A tryptophan on one of the target's strands is the landmark of this site, and several side chains of the starting minibinder gather around it. The target is iron-regulated protein frpC from Celeribacter marinus, possibly a single domain of it. Every structure and binding effect here is computed, not measured.

Target sequence: MAIFLVWELSDLTQVGSGFSVNTGATPELVHVVDEDAFLENTDSTQTLETAQTLNGSSYATNSAVFVEDSYVMRPAGGPTDGSQDFTIFLLHVGGDWVGAASTAPLVEGASYTYVGSANTNPSVAYADLHVCFQAGT

Starting binder, 73 residues: RYFRKYSKEYPPFILFLAINIGRMAKGSKSEMRDLYELAEENFDELAKAFNESPDKGEKLLKKLLEKVRKRRQ

Folding the sequences together gives this model.
Amino acid sequence: MAIFLVWELSDLTQVGSGFSVNTGATPELVHVVDEDAFLENTDSTQTLETAQTLNGSSYATNSAVFVEDSYVMRPAGGPTDGSQDFTIFLLHVGGDWVGAASTAPLVEGASYTYVGSANTNPSVAYADLHVCFQAGT
Amino acid sequence: RYFRKYSKEYPPFILFLAINIGRMAKGSKSEMRDLYELAEENFDELAKAFNESPDKGEKLLKKLLEKVRKRRQ
Repeated sequence: MAIFLVWELSDLTQVGSGFSVNTGATPELVHVVDEDAFLENTDSTQTLETAQTLNGSSYATNSAVFVEDSYVMRPAGGPTDGSQDFTIFLLHVGGDWVGAASTAPLVEGASYTYVGSANTNPSVAYADLHVCFQAGT
Repeated sequence: RYFRKYSKEYPPFILFLAINIGRMAKGSKSEMRDLYELAEENFDELAKAFNESPDKGEKLLKKLLEKVRKRRQ
């Protein structure tokens, strides 16, 4: 079982050659059952551990979870030397695009630019995906 | 799985298409899936529009969404 944050598509807005994270955006913690430690464009063994609502729609337990596309992104207006580059993964659940997983936290109100590197058959370790544990309140 | 044949040719466009469709059809799987299909049928026009500007791409997608909604009435 793996967990990671997903920024729902409805919380993102295209800006030029990238996107911004909408004010008030709260990423969702997604729970995945997998036979290995990698989130990939393969298929039947990567499933939702429990029913979840993603991008305003309900997806049942065992819905297929995968990524077909990843993009290297950079903070807008930031360093161009690659030191702050990170990767987002366009997530599919139940056959639908629902959001983006990321190797770095996305900041509310911030903008990110695509830096010309994409992969149509990505693989990423779940351990490399950003996760934020809620403080006990 | 939508747009599979286009993703290698137009990497950032697929991301932008996903973002815009996800925003426009949030909360309705049926509208979203119908919009995926119609957008795929009009992919070249959408790619051209988004390449010119985000506003042109969004405007064309909104026209397609209106078609989806009229078909469902």

Each design makes substitutions in the template, the best binder so far.

## Design 1

Relative to the template, would L15D with Y36E be expected to raise or lower binding?

Lower it sharply, most likely. Binder L15 lies against target Y71 and I88, while binder Y36 leans on target W97 and hydrogen-bonds to its backbone. Carboxylates probably suit these hydrophobic surfaces poorly, though no reliable complex emerges to show it.

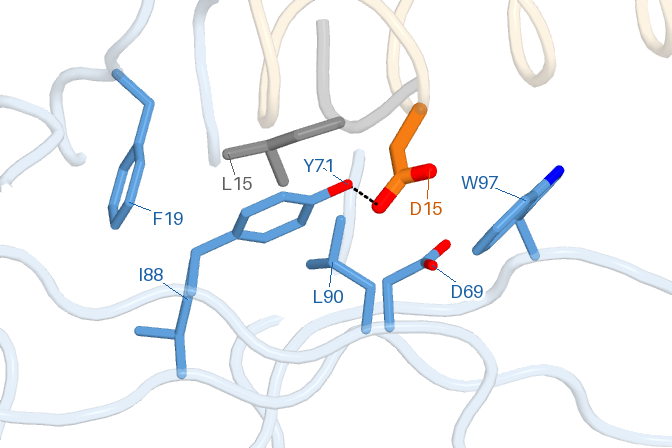
L15D, old side chain gray and new orange, with target residues including Y71, I88 and W97 in blue. Each close-up shows one of several predicted models, with close polar atoms joined by dashes; the discussion ignores those that don't recur across predictions.

## Design 2

Does R4N with F16L compromise binding?

No, predicted binding is intact, though without a gain the template stays. Binder N4 gives up arginine's salt bridge to target E68 and hydrogen bond to the target T120 backbone. Binder L16 still covers target Q14 and S17, so neither that bridge nor the aromatic ring seems essential.

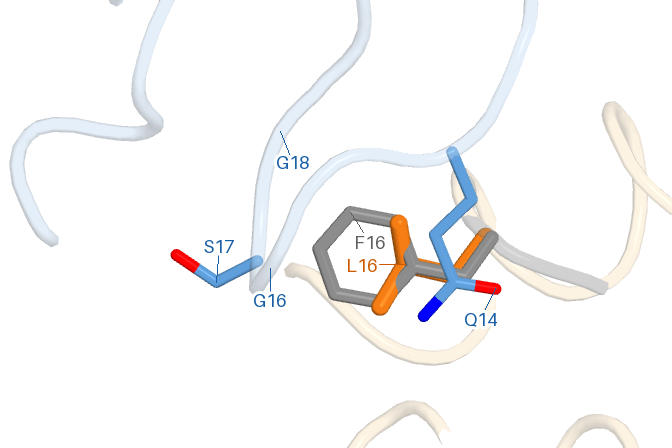
F16L beside target Q14, S17 and G18.

## Design 3

Does A18W with G22Y bring about stronger binding?

No, predicted binding weakens greatly, and the binder has no dependable placement. Its A18 nestles among target L9, L90 and W97, and its G22 backbone hydrogen-bonds to target N55. Such a close approach probably leaves no room for large rings.

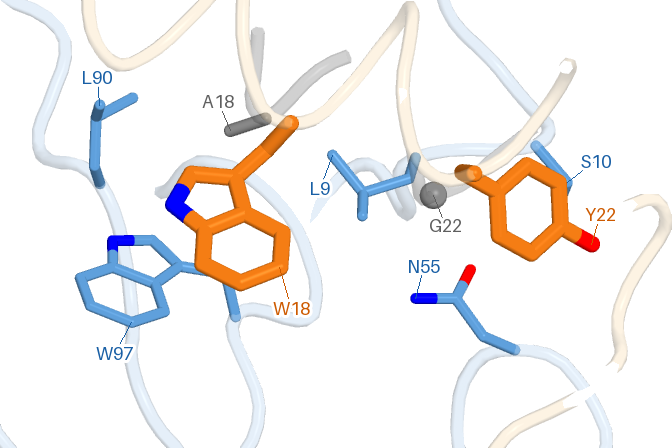
A18W and G22Y near target L9, N55, L90 and W97.

## Design 4

True or false: P12S with G27A changes binding very little?

False; predicted binding deteriorates badly, leaving the docking uncertain. Binder P12 rests on target Y114, and binder G27 shares a backbone hydrogen bond with target N55. Serine may offer too little nonpolar surface, or alanine may strain a loop shape that glycine allows.

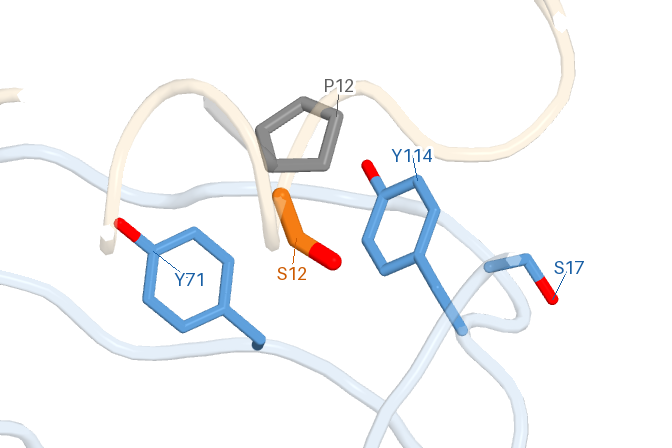
P12S beside target S17, Y71 and Y114.

## Design 5

Would K8Y with R23T be expected to raise or lower binding?

Neither; binding is likely unchanged, and the template stays. Binder Y8 meets target T120 as lysine does. Binder T23 trades arginine's contact with target S10 for a hydrogen bond to the target L9 backbone, plausibly an even exchange.

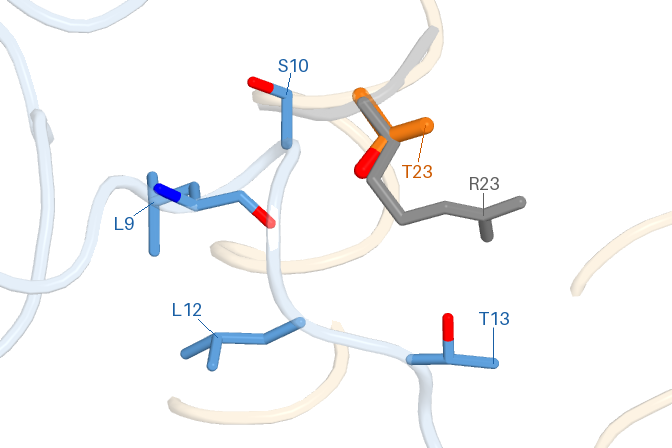
R23T near target L9, S10, L12 and T13.

## Design 6

Is binding compromised by K8A with M32R?

No, it holds level in the prediction, and neither substitution is kept. Binder R32 adds a salt bridge to target D96 and hydrogen bonds to target S57 and Y59. These gains may be offset as binder A8 only grazes target T120 and backbone bonds to target Y71 and N55 disappear.

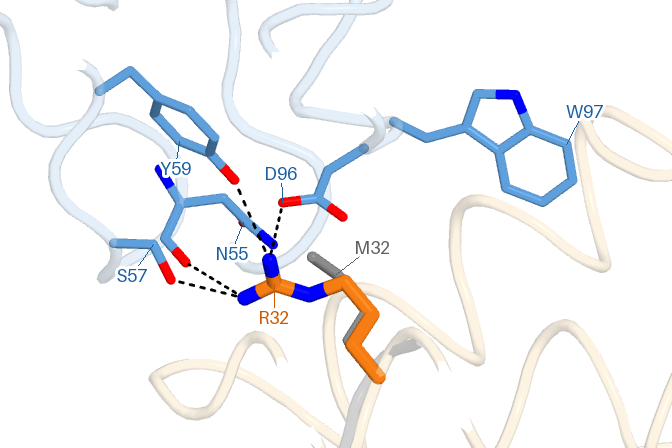
M32R among target S57, Y59 and D96.

## Design 7

Does K8L with P12E produce stronger binding than the template's?

No; predicted binding roughly matches it. Binder L8 maintains contact with target T120, and binder E12 reaches target S17 as well as Y114. Binder L15 and F16 lose some packing, perhaps cancelling any benefit.

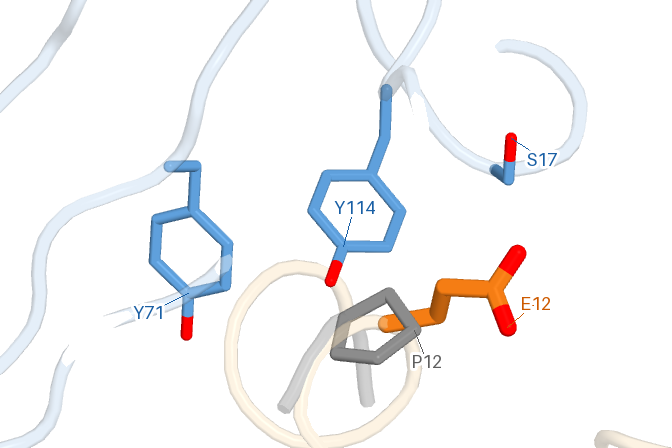
P12E beside target S17, Y71 and Y114.

## Design 8

True or false: K8L with I19Y makes little difference?

False; computed binding falls steeply, with no trustworthy bound structure. K8L is tolerated in design 7, so suspicion falls on I19Y. Binder I19 fits against target L12 and F19, where tyrosine is probably too bulky.

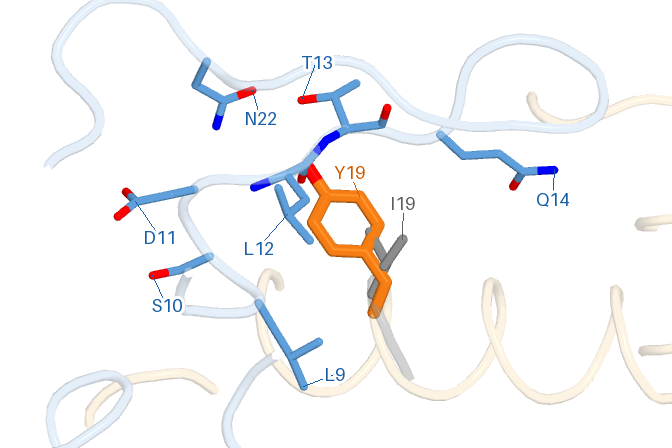
I19Y, overlaid on the template's pose, near target L9, L12 and T13.

## Design 9

Should I14N with L17A raise or lower binding?

Neither, most likely, so the template stands. Binder N14 still lies against target W97, which binder position 17 only brushes before and after. Neither position seems to require a large hydrophobic side chain, although new contacts from binder Y2 to target H92 and W97 may compensate.

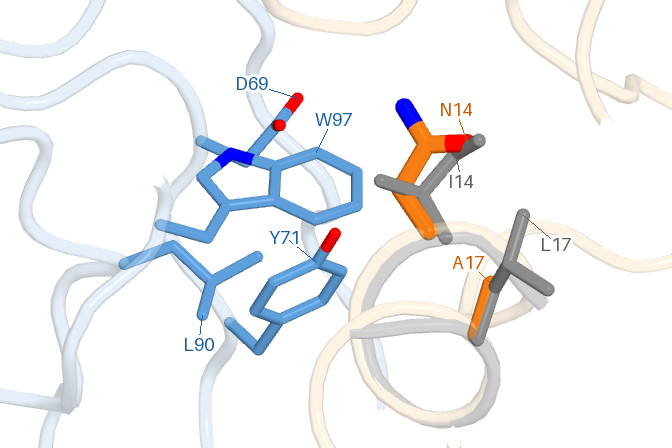
I14N and L17A near target Y71, L90 and W97.

## Design 10

Does L15H with F16E compromise binding?

Yes, severely in the prediction, which finds no convincing pose. Binder L15 normally covers target Y71 and I88, and binder F16 spans target Q14, S17 and G18. Since leucine is tolerated at 16, the likely problem is making this helix face polar.

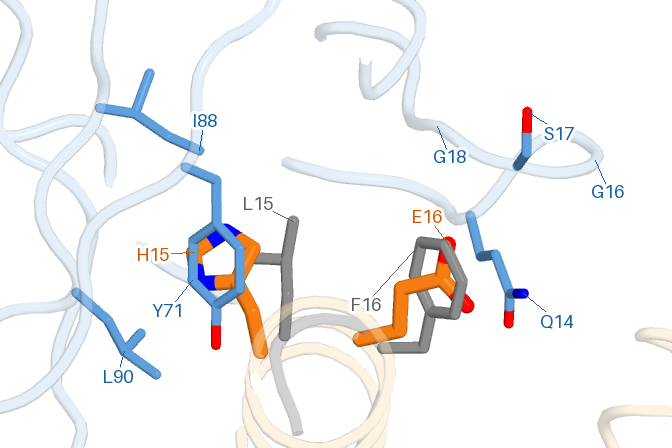
L15H and F16E, overlaid on the template's pose, near target Q14, S17, Y71 and I88.

## Design 11

Does F3Y with M32E strengthen binding?

No, modelled binding weakens greatly. Binder Y3 preserves the contact with target W97, but binder E32 loses methionine's contact with target D96. Repulsion between carboxylates would fit arginine's acceptance here, although F3Y may contribute.

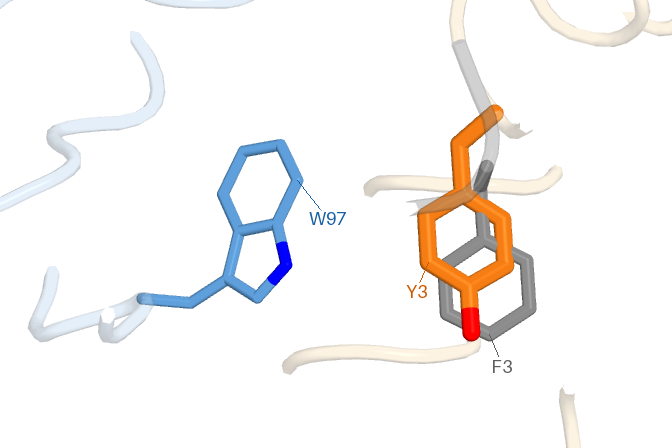
F3Y beside target W97.

## Design 12

True or false: P12L with E58Q changes binding very little?

False; predicted binding improves, and this becomes the template. Binder L12 touches target S17 as well as Y114, while binder Q58 newly grazes target Q14. Binder R23 also gains hydrogen bonds to target S10, L12 and T13. Leucine's larger nonpolar surface plausibly helps, but neither substitution is tested alone.

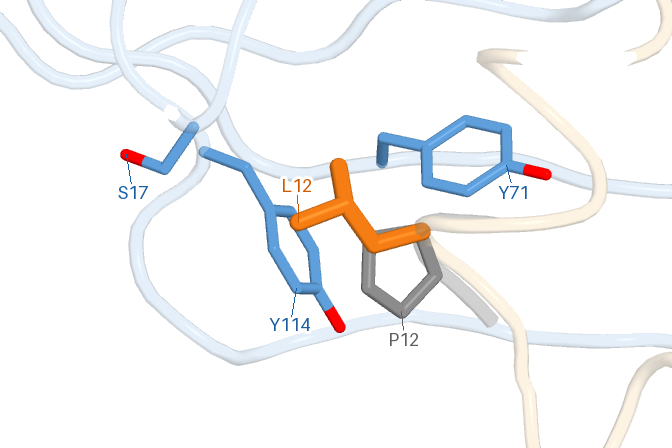
P12L beside target S17, Y71 and Y114.

## Design 13

Would S28E with K70R be expected to raise or lower binding?

Raise it, most likely, and both substitutions join the template. Binder position 28 only skims target S57 either way, and position 70 makes no lasting contact. Binder S7 gains a hydrogen bond to target D69, but other contacts vanish, so the improvement has no clear explanation.

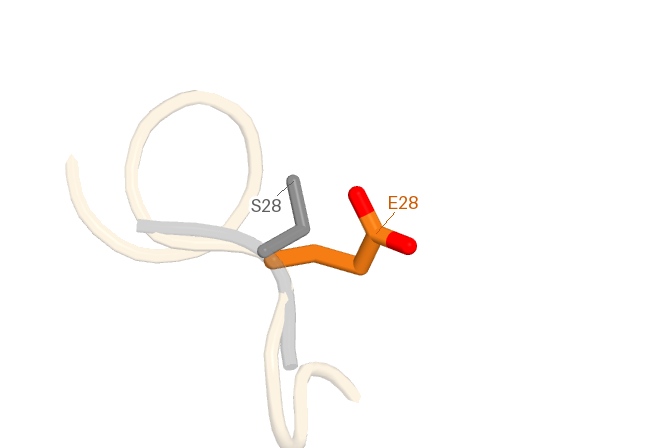
S28E, with no target residue near enough to draw.

## Design 14

Is binding compromised by L12G with I14L?

Yes, a large loss is predicted. Binder G12 surrenders leucine's packing against target S17 and Y114, and binder L14 meets target W97 more loosely than isoleucine does. Glycine may also destabilize the helix; with asparagine tolerated at 14, L12G is the likelier cause.

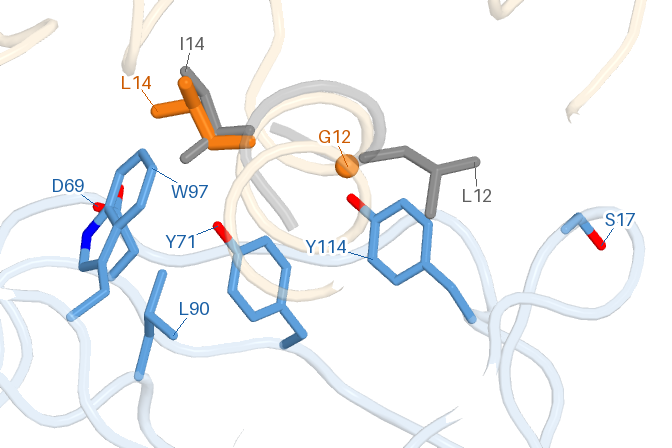
L12G and I14L near target S17, Y71, W97 and Y114.

## Design 15

Does F3M with I19K bring about stronger binding?

No, predicted binding drops sharply and the binder shifts. Its M3 loses phenylalanine's hold on target W97. Its K19 hydrogen-bonds to the backbone of target L9 and L12 but abandons target T13 and F19, probably a poor exchange for isoleucine's hydrophobic fit.

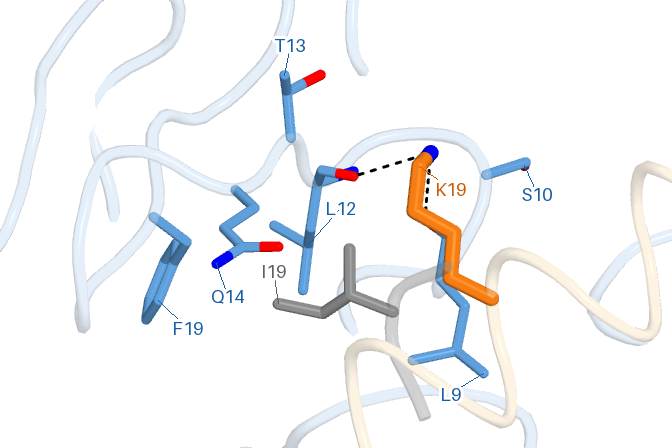
I19K among target L9, L12, T13 and F19.

## Design 16

True or false: L12P with Q58E leaves binding much the same?

False; computed binding deteriorates greatly. Binder P12 retains target Y114 but loses S17, and binder E58 and F50 lose touch with target Q14. This reverses design 12, supporting that pair's value without separating its members.

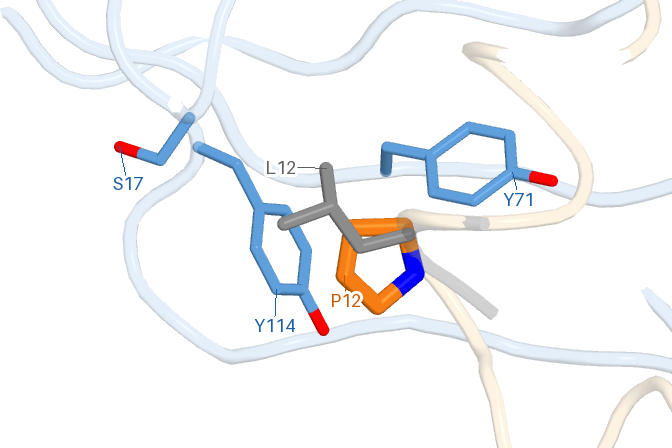
L12P beside target S17, Y71 and Y114.

## Design 17

Should A18L with G27S raise or lower binding?

Lower it substantially, most likely. Binder L18 keeps target W97 but loses L9 and L90, as though too big for alanine's niche. Binder S27 loses the backbone bond to target N55. Either could matter, echoing designs 3 and 4.

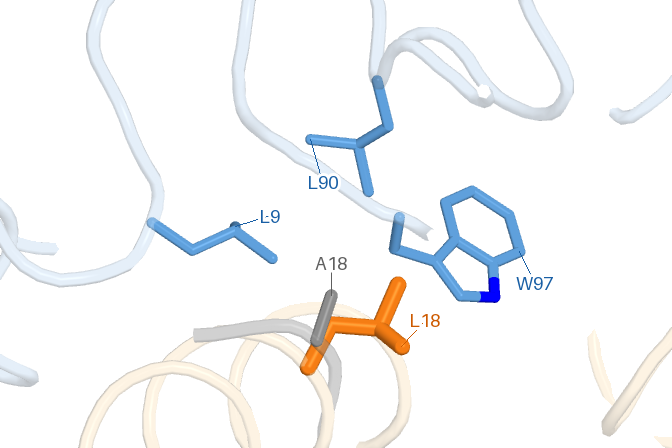
A18L among target L9, L90 and W97.

## Design 18

Does F3Y with R23M compromise binding?

Yes, predicted binding suffers heavily. The binder's ring at position 3 moves from target W97 to E68, and binder M23 retains only a trace of arginine's contact with target S10. Both designs containing F3Y fare poorly, but neither isolates the added hydroxyl.

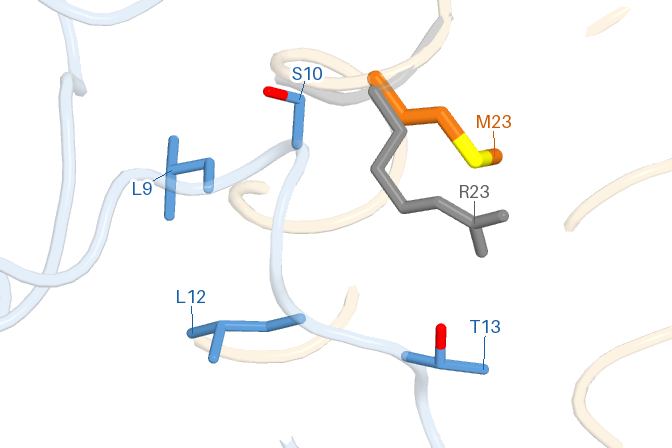
R23M near target L9, S10, L12 and T13.

## Design 19

Does R23F with M32V give stronger binding than the template's?

No, modelled binding is far weaker. Binder F23 lets go of target S10, and binder V32 of target D96. Position 23 may need a hydrogen-bonding side chain, as arginine and threonine provide, while valine may be too short at 32.

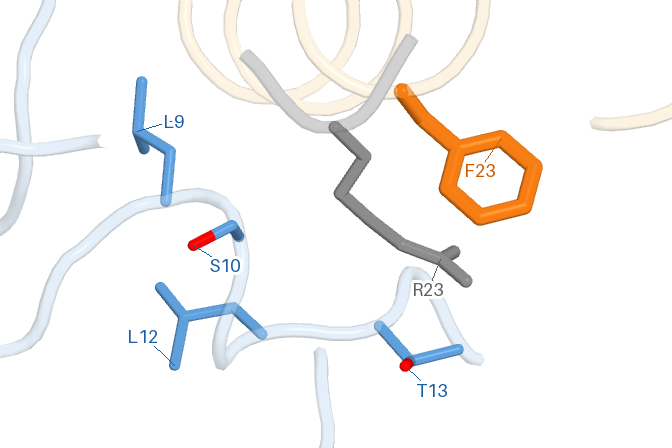
R23F near target L9, S10, L12 and T13.

## What the predictions favor

Design 13 is the best overall. It carries P12L, S28E, E58Q and K70R, and is predicted to bind far better than the start.

Final sequence: RYFRKYSKEYPLFILFLAINIGRMAKGEKSEMRDLYELAEENFDELAKAFNESPDKGQKLLKKLLEKVRRRRQ

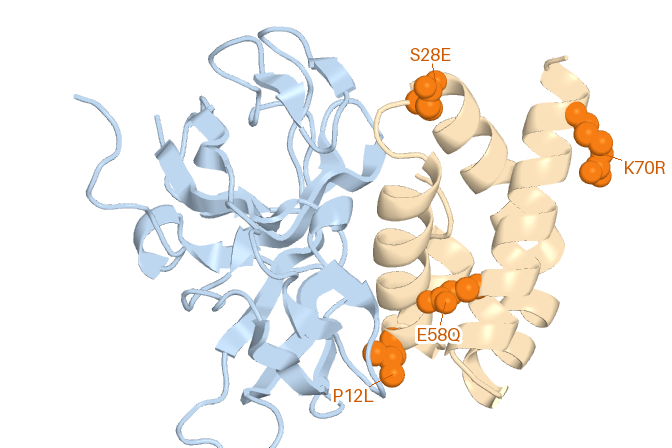
The final complex, target pale blue and binder pale orange, with side chains that differ from the start as orange spheres.

Because substitutions come in pairs, preferences at single positions are inferences. The binder's second helix carries the interface. There the predictions favor leucine at 12 against target S17 and Y114, leucine at 15 against target Y71 and I88, phenylalanine or leucine at 16, and isoleucine at 19 against target L12 and F19. They also favor keeping binder A18, G22 and G27 small where the chains approach closely.

Around that core, they favor binder F3 and Y36 against target W97, a hydrogen-bonding side chain at binder position 23, and methionine or arginine at 32 beside target D96. Binder positions 4, 8 and 17 appear forgiving. The changes to avoid are polar or charged groups at 15 and 19, bulk at 18, 22 and 27, very small residues at 12, and negative charge facing target D96.